# Designing a nanobody against a Veillonella N-acetyltransferase

The target was an N-acetyltransferase from Veillonella sp.

Target sequence: MLDLIITVHDEANVGEIHAYTQDNVLAGRITYVKNDAHHITIEHTYVEEAFNGQGVGGQLVKAAIEYCEANNIKITPVCPYVVHYFEKHADEVASVLYK

Starting nanobody, numbered sequentially rather than by an antibody scheme: QVQLQESGGGLVAAGGSLRLSCAASGNTSSINIMGWYRQAPGKERELVASINSGGRTNYADSVKGRFTISRDNAKNTVYLAMASLKPEDTAVYYCAATNTIVYGGFPKRPEFYDYWGQGTQVTVSS

Predicted starting complex, target first:
């Protein structure tokens, strides 16, 4: 499992979640749009080719869940990776899934 | 603007214990991660332990089981309880902090930390 530093870059209408290595190399990111103060839609997940198969996508989604739980935000997954993740991990994502 | 002030260093015999404190003052509400680094003469600063505002901790392998980091958010103070001290633990110990909110792992590189204390000397005699 890569030792990633994951940060949230939240703007007025959109935001991104970035995963960096300890050497400050971008390994992946999630992009989202803000439907409102308590609802985001995750549109894209990008994993840099050099980091494929190393759990970057999963760590990004776990960070997104943690961020949303802490800020009372619900998630609509659109990105195919995140849609699949939510289907596969229904119990983990129940707290943040937008209904 | 955040200021960090370490205390609790000193001379101790091998096998002994010390407790370091680091008090943060200034605009402390934005601080997310606090930690301890150490630097022996002629060596680079290395991470010893870190703790986020939620209490999640991280330790260097060389200190696991001997050192304990803790945090009092109300006092904006972080502590390092050091037990079973060895001569190899001799160093200047620096408190560090950042206001960057981090999920996942802990930053290890000193360049990630925005604020630094002046350091406190720990000397472990053989």
């Amino acid at each position: 499992m890569l030792d990633l530093i994951i940060t949230v870059h939240d703007e007025a209408n959109v935001g991104e979640i970035h995963a960096y290595t300890q050497d400050n190399v971008l390994a992946g990111r999630i992009t989202y749009v803000k439907n409102d103060a308590h609802h985001i839609t995750i549109e894209h997940t990008y994993v840099e080719e050099a980091f494929n198969g190393q759990g970057v996508g999963g760590q990004l989604v776990k960070a997104a869940i943690e961020y949303c739980e802490a800020n009372n935000i619900k998630i609509t997954p659109v990105c195919p990776y995140v849609v699949h993740y939510f289907e596969k991990h229904a119990d983990e994502v129940a707290s943040v899934l937008y209904k | 603007q955040v200021q960090l002030q370490e205390s609790g260093g000193g001379l101790v015999a091998a096998g002994g214990s010390l407790r370091l404190s680091c008090a943060a003052s200034g605009n402390t509400s934005s601080i997310n991660i606090m930690g301890w680094y150490r630097q022996a003469p002629g060596k680079e600063r290395e991470l010893v332990a870190s703790i986020n505002s939620g209490g999640r901790t991280n330790y260097a392998d060389s200190v696991k089981g001997r050192f304990t980091i803790s945090r009092d958010n109300a006092k904006n103070t972080v502590y390092l309880a050091m037990a079973s001290l060895k001569p190899e633990d001799t160093a200047v110990y620096y408190c560090a902090a950042t206001n960057t909110i981090v999920y996942g792992g802990f930053p290890k590189r000193p360049e990630f930390y925005d604020y630094w204390g002046q350091g406190t000397q720990v000397t472990v005699s053989s």

All structures and binding outcomes described here were computed, not measured.

## The flanks of CDR3

Trial 1 made the swaps T100V, R109P and E111D in the nanobody's CDR3 loop and was predicted to impair binding. Thr100 had grazed target Thr7, Arg109 had brushed target Gln22, Asp23 and Asn24, and Glu111 had no steady partner. The variant could not be placed reliably, leaving the cause open. The starting design remained the template, the best design so far.

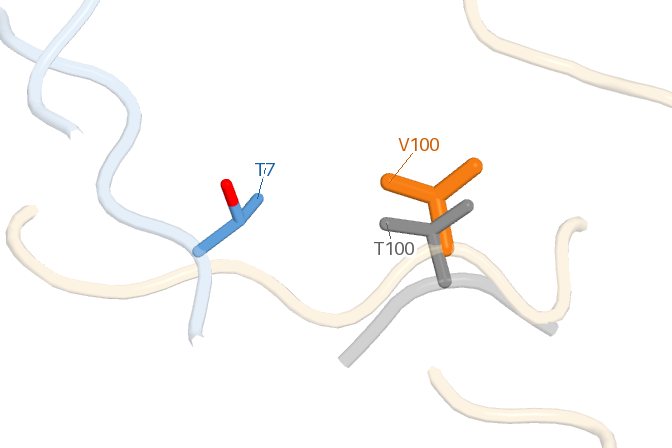
T100V is overlaid on the template's pose near target Thr7, with the old side chain gray, the new one orange and target residues blue. Only one of the repeated predictions is pictured each time, with dashes for its possible hydrogen bonds; the text counts only contacts that most of the models share.

Trial 2 combined K108L and F112N, and the predicted effect was negative. Lys108 had formed a salt bridge with target Asp3 and a backbone hydrogen bond to target Gln22, while Phe112 had rested on target Ile5. No dependable pose emerged, but leucine cannot form a salt bridge and asparagine offers little hydrophobic surface, so either swap could have been responsible.

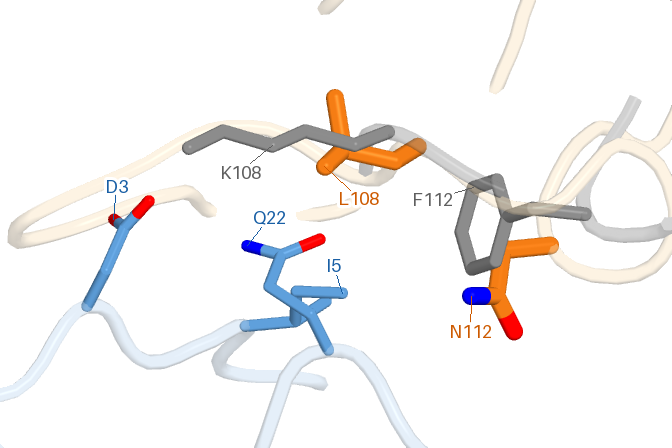
K108L and F112N are shown with target Asp3, Ile5 and Gln22.

In trial 3, G104S and R109L left predicted binding about the same, and the template was kept. Gly104 had only skimmed target Leu4, and Arg109 was similarly peripheral. Their light involvement may explain the tolerance, although the variant's placement was uncertain.

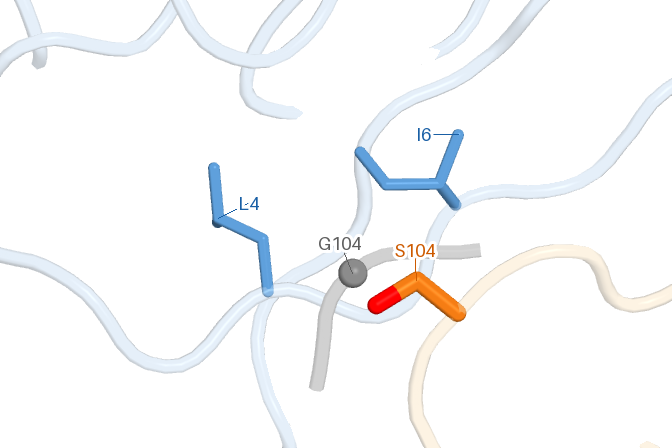
G104S is shown with target Leu4 and Ile6.

## CDR3 along the target strand

Trial 4 introduced I101L and V102E, which together were predicted to impair binding. Ile101 had lightly touched target Ile6 and Thr7, and Val102 had lain against target Ile5. A charged glutamate would plausibly suit that hydrophobic neighbor poorly, but without a reliable pose or separate swaps this remained an inference.

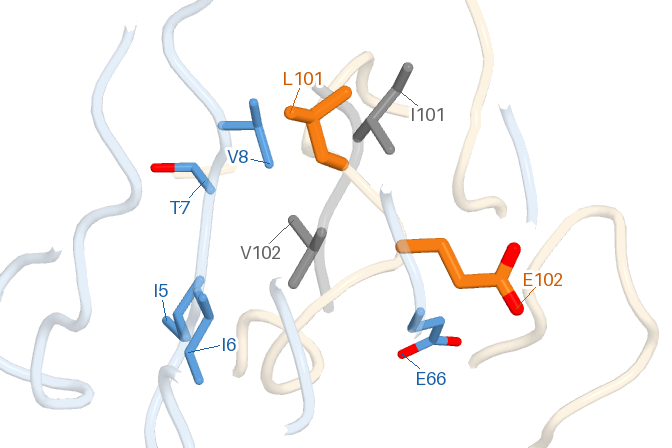
I101L and V102E are overlaid on the template's pose near target Ile5, Ile6, Thr7 and Val8.

Trial 5, carrying N99H and Y103I, was predicted to improve binding greatly and became the template. Position 99 had no steady contact before or after. Ile103 kept tyrosine's backbone hydrogen bond with target Ile6 and its packing against target Ile6, Val8, Ala63 and Tyr67, while exchanging contact with Glu66 for Ile17.

The neighboring backbone also changed partners. Gly105 lost its hydrogen bond with target Leu4, Gly104 gained one with target Ile6, and Ile101 gained both a backbone bond and packing with target Val8. The smaller, branched isoleucine may have fitted better between the target's strand and helix, letting CDR3 pair along the strand, though a contribution from His99 could not be excluded.

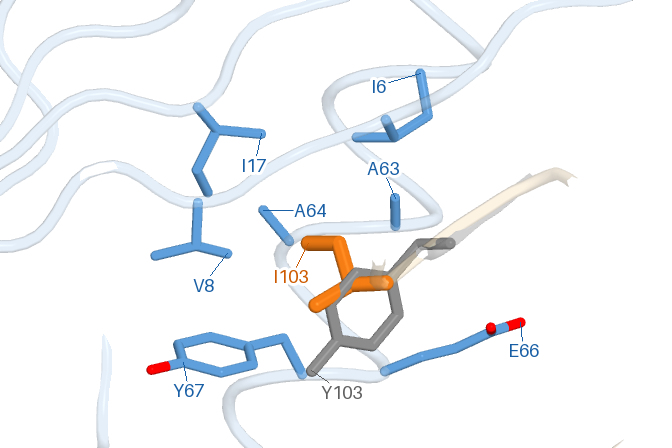
Y103I is shown among target Ile6, Val8, Ile17, Ala63, Glu66 and Tyr67.

Trial 6 paired I103S with G105P, and the predicted effect was strongly negative. Serine removed the hydrophobic side chain that had reached between strand and helix, while proline constrained the backbone where glycine had grazed target Leu4. Either could explain why no convincing complex was obtained.

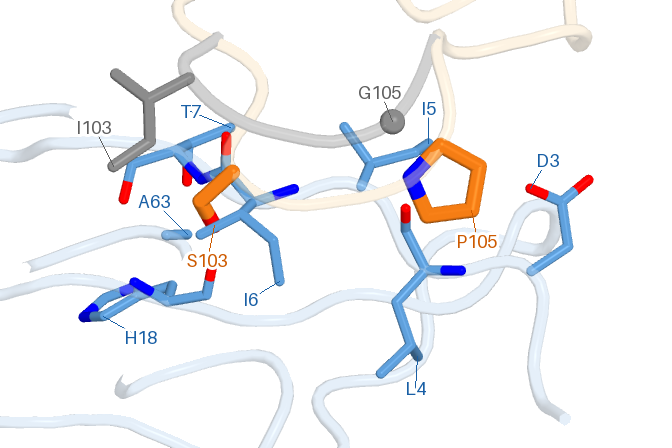
I103S and G105P are overlaid on the template's pose near target Leu4, Ile6 and Ala63.

The swaps of trial 7, I103K and K108Y, were predicted to impair binding severely. The first put a charge where isoleucine had met largely nonpolar surface, and the second removed the charge that had paired with target Asp3. Both were plausible liabilities, but the new contacts could not be established.

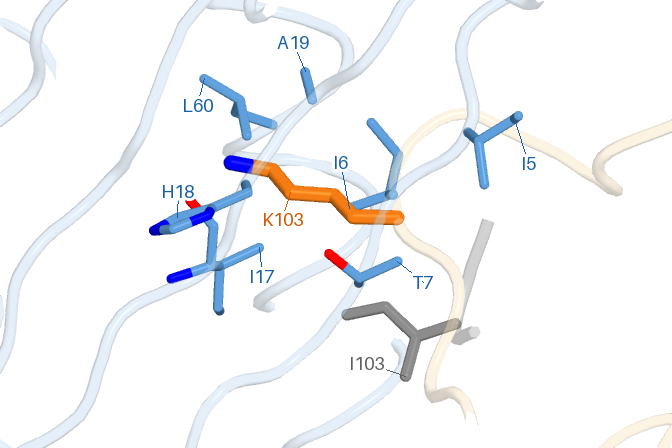
I103K is overlaid on the template's pose near target Ile6, Ile17 and Leu60.

## Side chains around the strand, and CDR2

Trial 8 tested I101V, F106L and F112W, with an essentially neutral predicted effect. Val101 preserved the backbone bond and packing with target Val8, and Leu106 preserved the backbone bond to target Gln22. Trp112 still met target Ile5 and Asn24, traded Gln22 for Thr7 and Tyr20, and added a hydrogen bond to Asn24. The broader contact brought no net advantage in this combination, so the template stood.

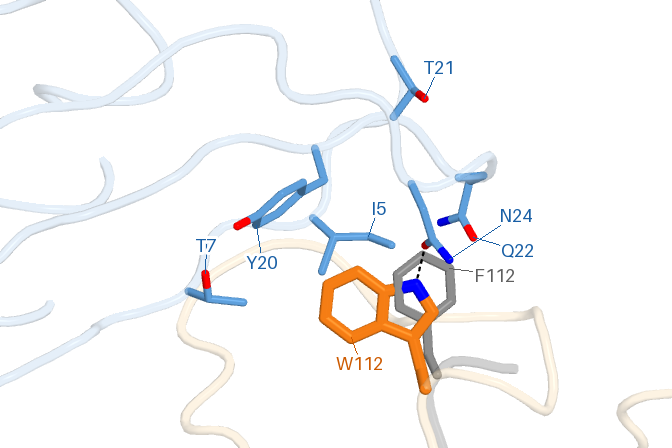
F112W is shown with target Ile5, Thr7, Tyr20, Gln22 and Asn24.

Trial 9 joined N52S and S53R in CDR2 with G104A and was predicted to improve binding. Neither CDR2 position touched the target steadily, before or after. Ala104 retained the backbone bond with target Ile6 and added packing against it, as a methyl group can do beside a hydrophobic side chain. All three swaps entered the template, with their individual contributions unresolved.

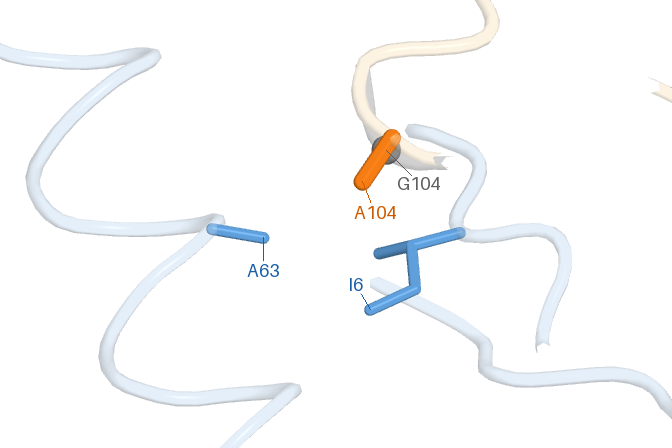
G104A is shown with target Ile6 and Ala63.

## The middle of CDR3 and its neighbors

For trial 10, with T100I and G105P, the predicted effect was strongly negative. Thr100 had by now settled against target Thr7, while Gly105 still only brushed target Leu4. The variant had no trustworthy pose. Its proline, shared with trial 6, suggested that the loop needed backbone freedom at 105, although neither trial isolated that swap.

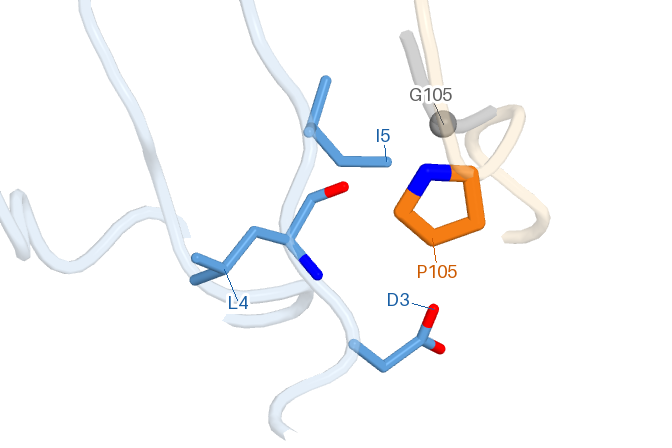
G105P is shown with target Asp3, Leu4 and Ile5.

Trial 11 made I103Y, A104G and K108R and was predicted to impair binding greatly. Arg108 reproduced lysine's contacts with target Asp3 and Gln22. Tyr103 kept its backbone bond with target Ile6 but stopped packing against it and touched target Glu66 again. Gly104 lost the bond to Ile6, and Ile101 lost its bond and packing with target Val8. The bulky ring may have displaced the neighboring backbone from the strand.

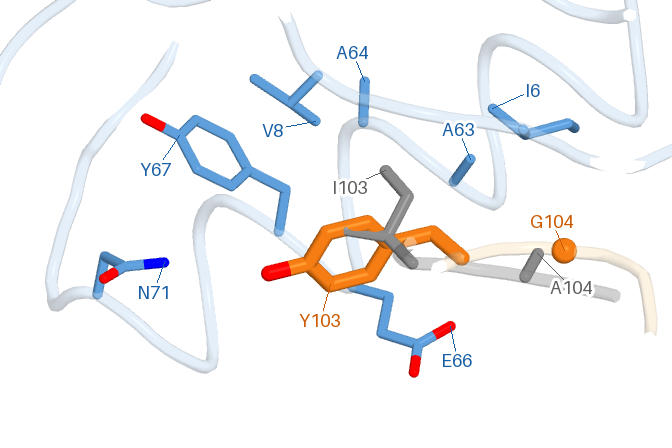
I103Y and A104G are shown with target Ile6, Val8, Ala63, Glu66 and Tyr67.

In trial 12, G105D and F106I had a large negative predicted effect. Gly105 had lain at the edge of target Leu4 and Phe106 had made a backbone bond to target Gln22; their replacements could not be located with confidence. Because leucine had been tolerated at 106, suspicion fell more on losing the flexible glycine, though isoleucine's branching might also have mattered.

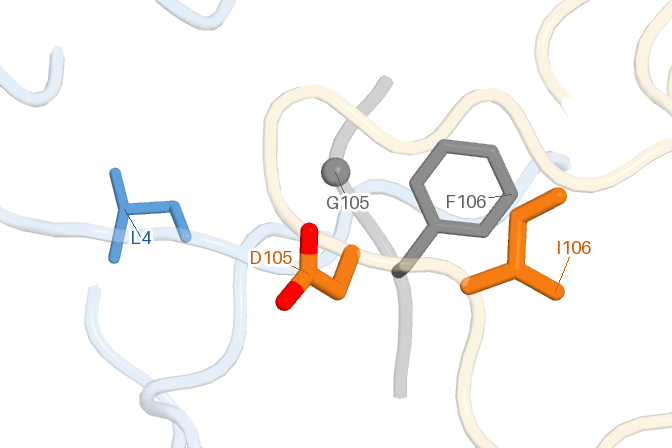
G105D and F106I are shown with target Leu4.

Trial 13 applied R53S and A104G, leaving predicted binding about the same and the template unchanged. Position 53 still had no steady contact. Gly104 gave up alanine's packing against target Ile6 but kept the backbone bond. The methyl group thus appeared dispensable, which cautioned against crediting it alone for trial 9.

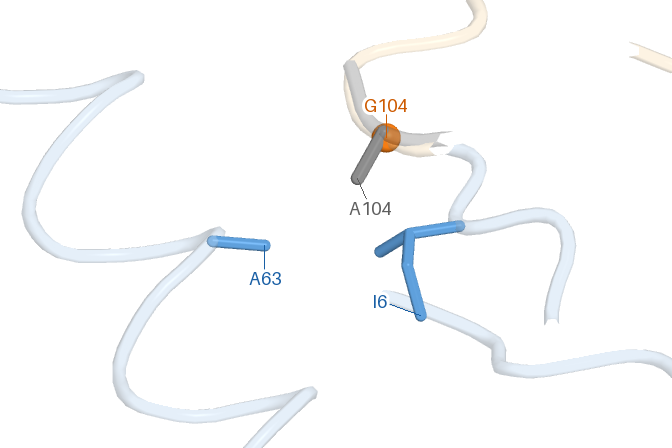
A104G is shown with target Ile6 and Ala63.

Trial 14 combined S52T, I103Y and A104G, and was predicted to impair binding severely. Position 52 had no steady partner in either design. Tyr103 kept isoleucine's contacts and added target Glu66, yet the backbone bonds from 101 to target Val8 and from 104 to target Ile6 vanished, along with the packing at both positions and that of Pro107 against target Ile5. Since Gly104 had been tolerated in trial 13, tyrosine was the likeliest cause here and in trial 11.

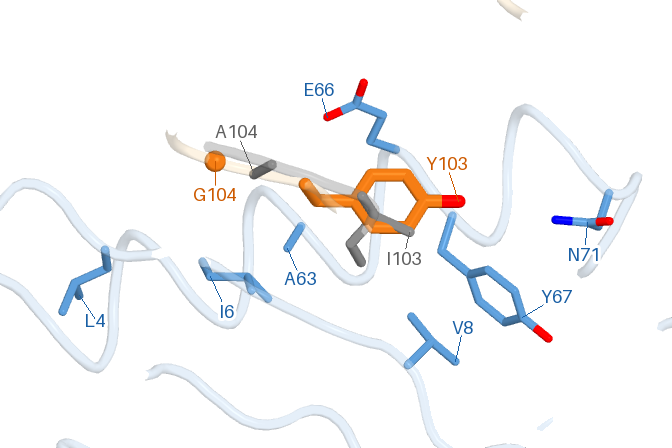
I103Y and A104G are shown with target Leu4, Ile6, Val8, Glu66 and Tyr67.

The predicted effect of I103L and A104L in trial 15 was strongly negative. Both leucines kept the backbone bonds and packing partners of the residues they replaced, and only Val102's contact with target Ile5 disappeared. Altered branching at 103 or extra bulk at 104 may have strained the fit, but the contacts did not explain so large a decline.

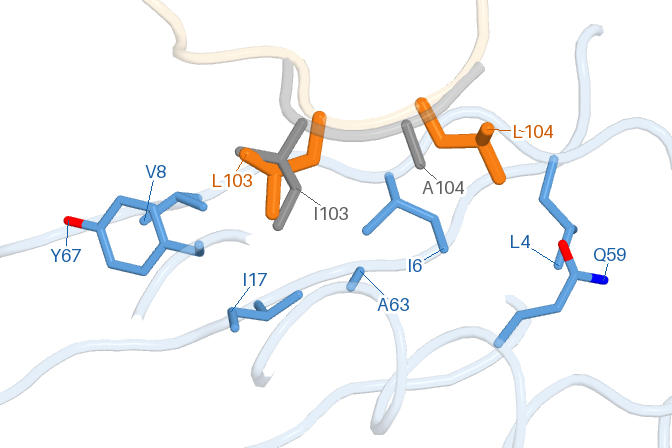
I103L and A104L are shown with target Leu4, Ile6, Val8, Ala63 and Tyr67.

Trial 16 introduced G105L and P107L and was predicted to impair binding greatly. Gly105 had skimmed target Leu4, and Pro107 had leaned on target Ile5. No reliable arrangement was found for the variant. Glycine permits unusual backbone angles and proline restricts them, so replacing both may have changed the loop's shape.

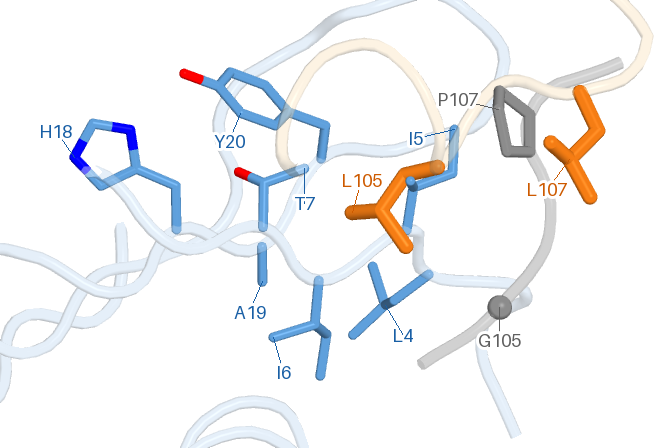
G105L and P107L are overlaid on the template's pose near target Leu4, Ile5 and Ile6.

In trial 17, T100E, I103A and R109T were predicted to impair binding. Glu100 only grazed target Thr7 and His9, where threonine had sat against Thr7, and position 109 remained peripheral near target Gln22. Ala103 kept the backbone bond with target Ile6 but lost all of isoleucine's packing. Ile101 gained contact with target Tyr67, while Val102 lost target Ile5. Alanine was probably too small for its site, though the other swaps may have contributed.

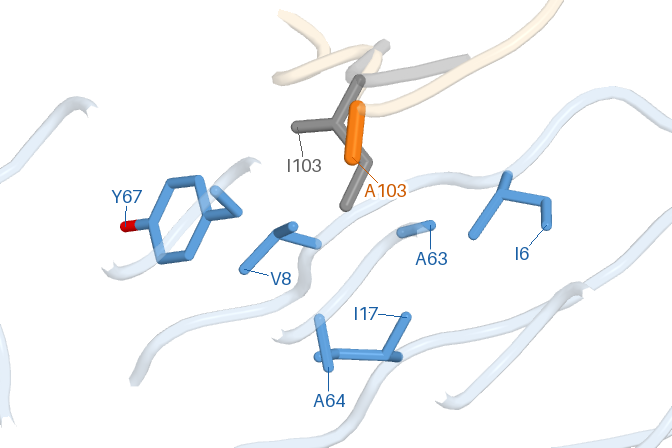
I103A is shown among target Ile6, Val8, Ile17, Ala63 and Tyr67.

## Positions across the CDR loops

Trial 18 placed S30G in CDR1 and N58Y in CDR2, and the predicted effect was positive. Neither position contacted the target steadily before or after, so the contacts offered no explanation. Both swaps were carried into the template.

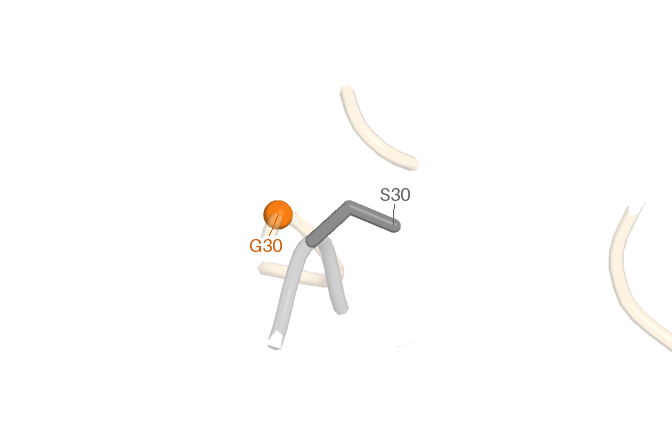
S30G is shown with no target residue close enough to be drawn.

Trial 19 made I101R, A104G and F106D, with a strongly negative predicted effect. Ile101 and Ala104 had bonded to and rested against target Val8 and Ile6, respectively, and Phe106 had bonded to target Gln22. The variant's pose was unresolved. Given the earlier tolerance of Val101, Gly104 and Leu106, the new charges were the more likely cause.

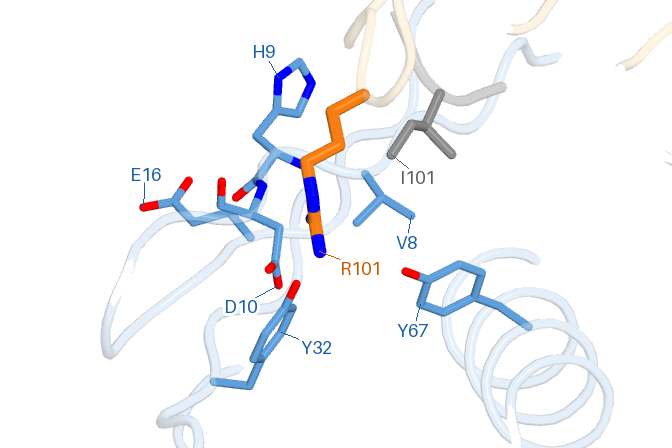
I101R is overlaid on the template's pose near target Val8, His9, Asp10 and Tyr67.

## The whole interface

The best design was the template from trial 18, carrying S30G, N52S, S53R, N58Y, N99H, Y103I and G104A. Together these swaps were predicted to improve binding greatly over the start, and the interface was modelled with confidence.

Final sequence: QVQLQESGGGLVAAGGSLRLSCAASGNTSGINIMGWYRQAPGKERELVASISRGGRTYYADSVKGRFTISRDNAKNTVYLAMASLKPEDTAVYYCAATHTIVIAGFPKRPEFYDYWGQGTQVTVSS

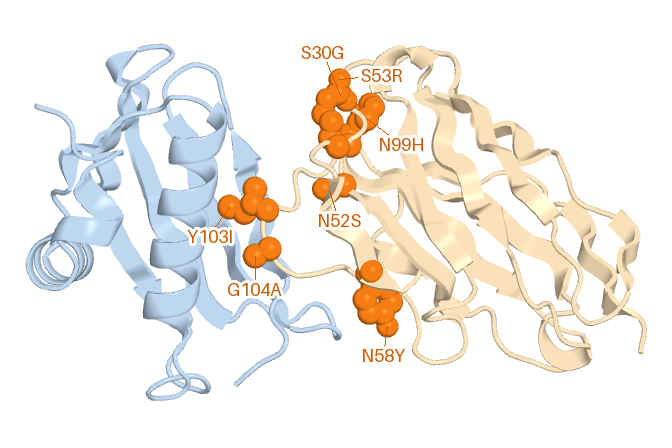
The final complex is shown with the target pale blue, the nanobody pale orange and side chains that differ from the start as orange spheres.

The predictions favored a CDR3 that paired with the target strand, through backbone bonds from binder position 101 to Val8 and from 103 and 104 to Ile6. Isoleucine was preferred at 103, among target Ile6, Val8, Ala63 and Tyr67, with isoleucine or valine at 101 and alanine or glycine at 104.

Around this core, the favored design set Thr100 against target Thr7 and covered target Ile5 with Val102, Pro107 and an aromatic residue at 112. It kept glycine at 105 and a hydrophobic residue at 106. Positive side chains met the target's acidic loop residues, Lys108 pairing with Asp3 and Arg109 with Asp23, although 109 had earlier appeared replaceable.

The predictions disfavored variants with tyrosine, a very small residue or a polar one at 103, leucines at both 103 and 104, charges at 101, 102 or 106, loss of the positive charge at 108, or any tested replacement of Gly105. Because the swaps came in groups, these preferences were inferences, best supported where several trials agreed.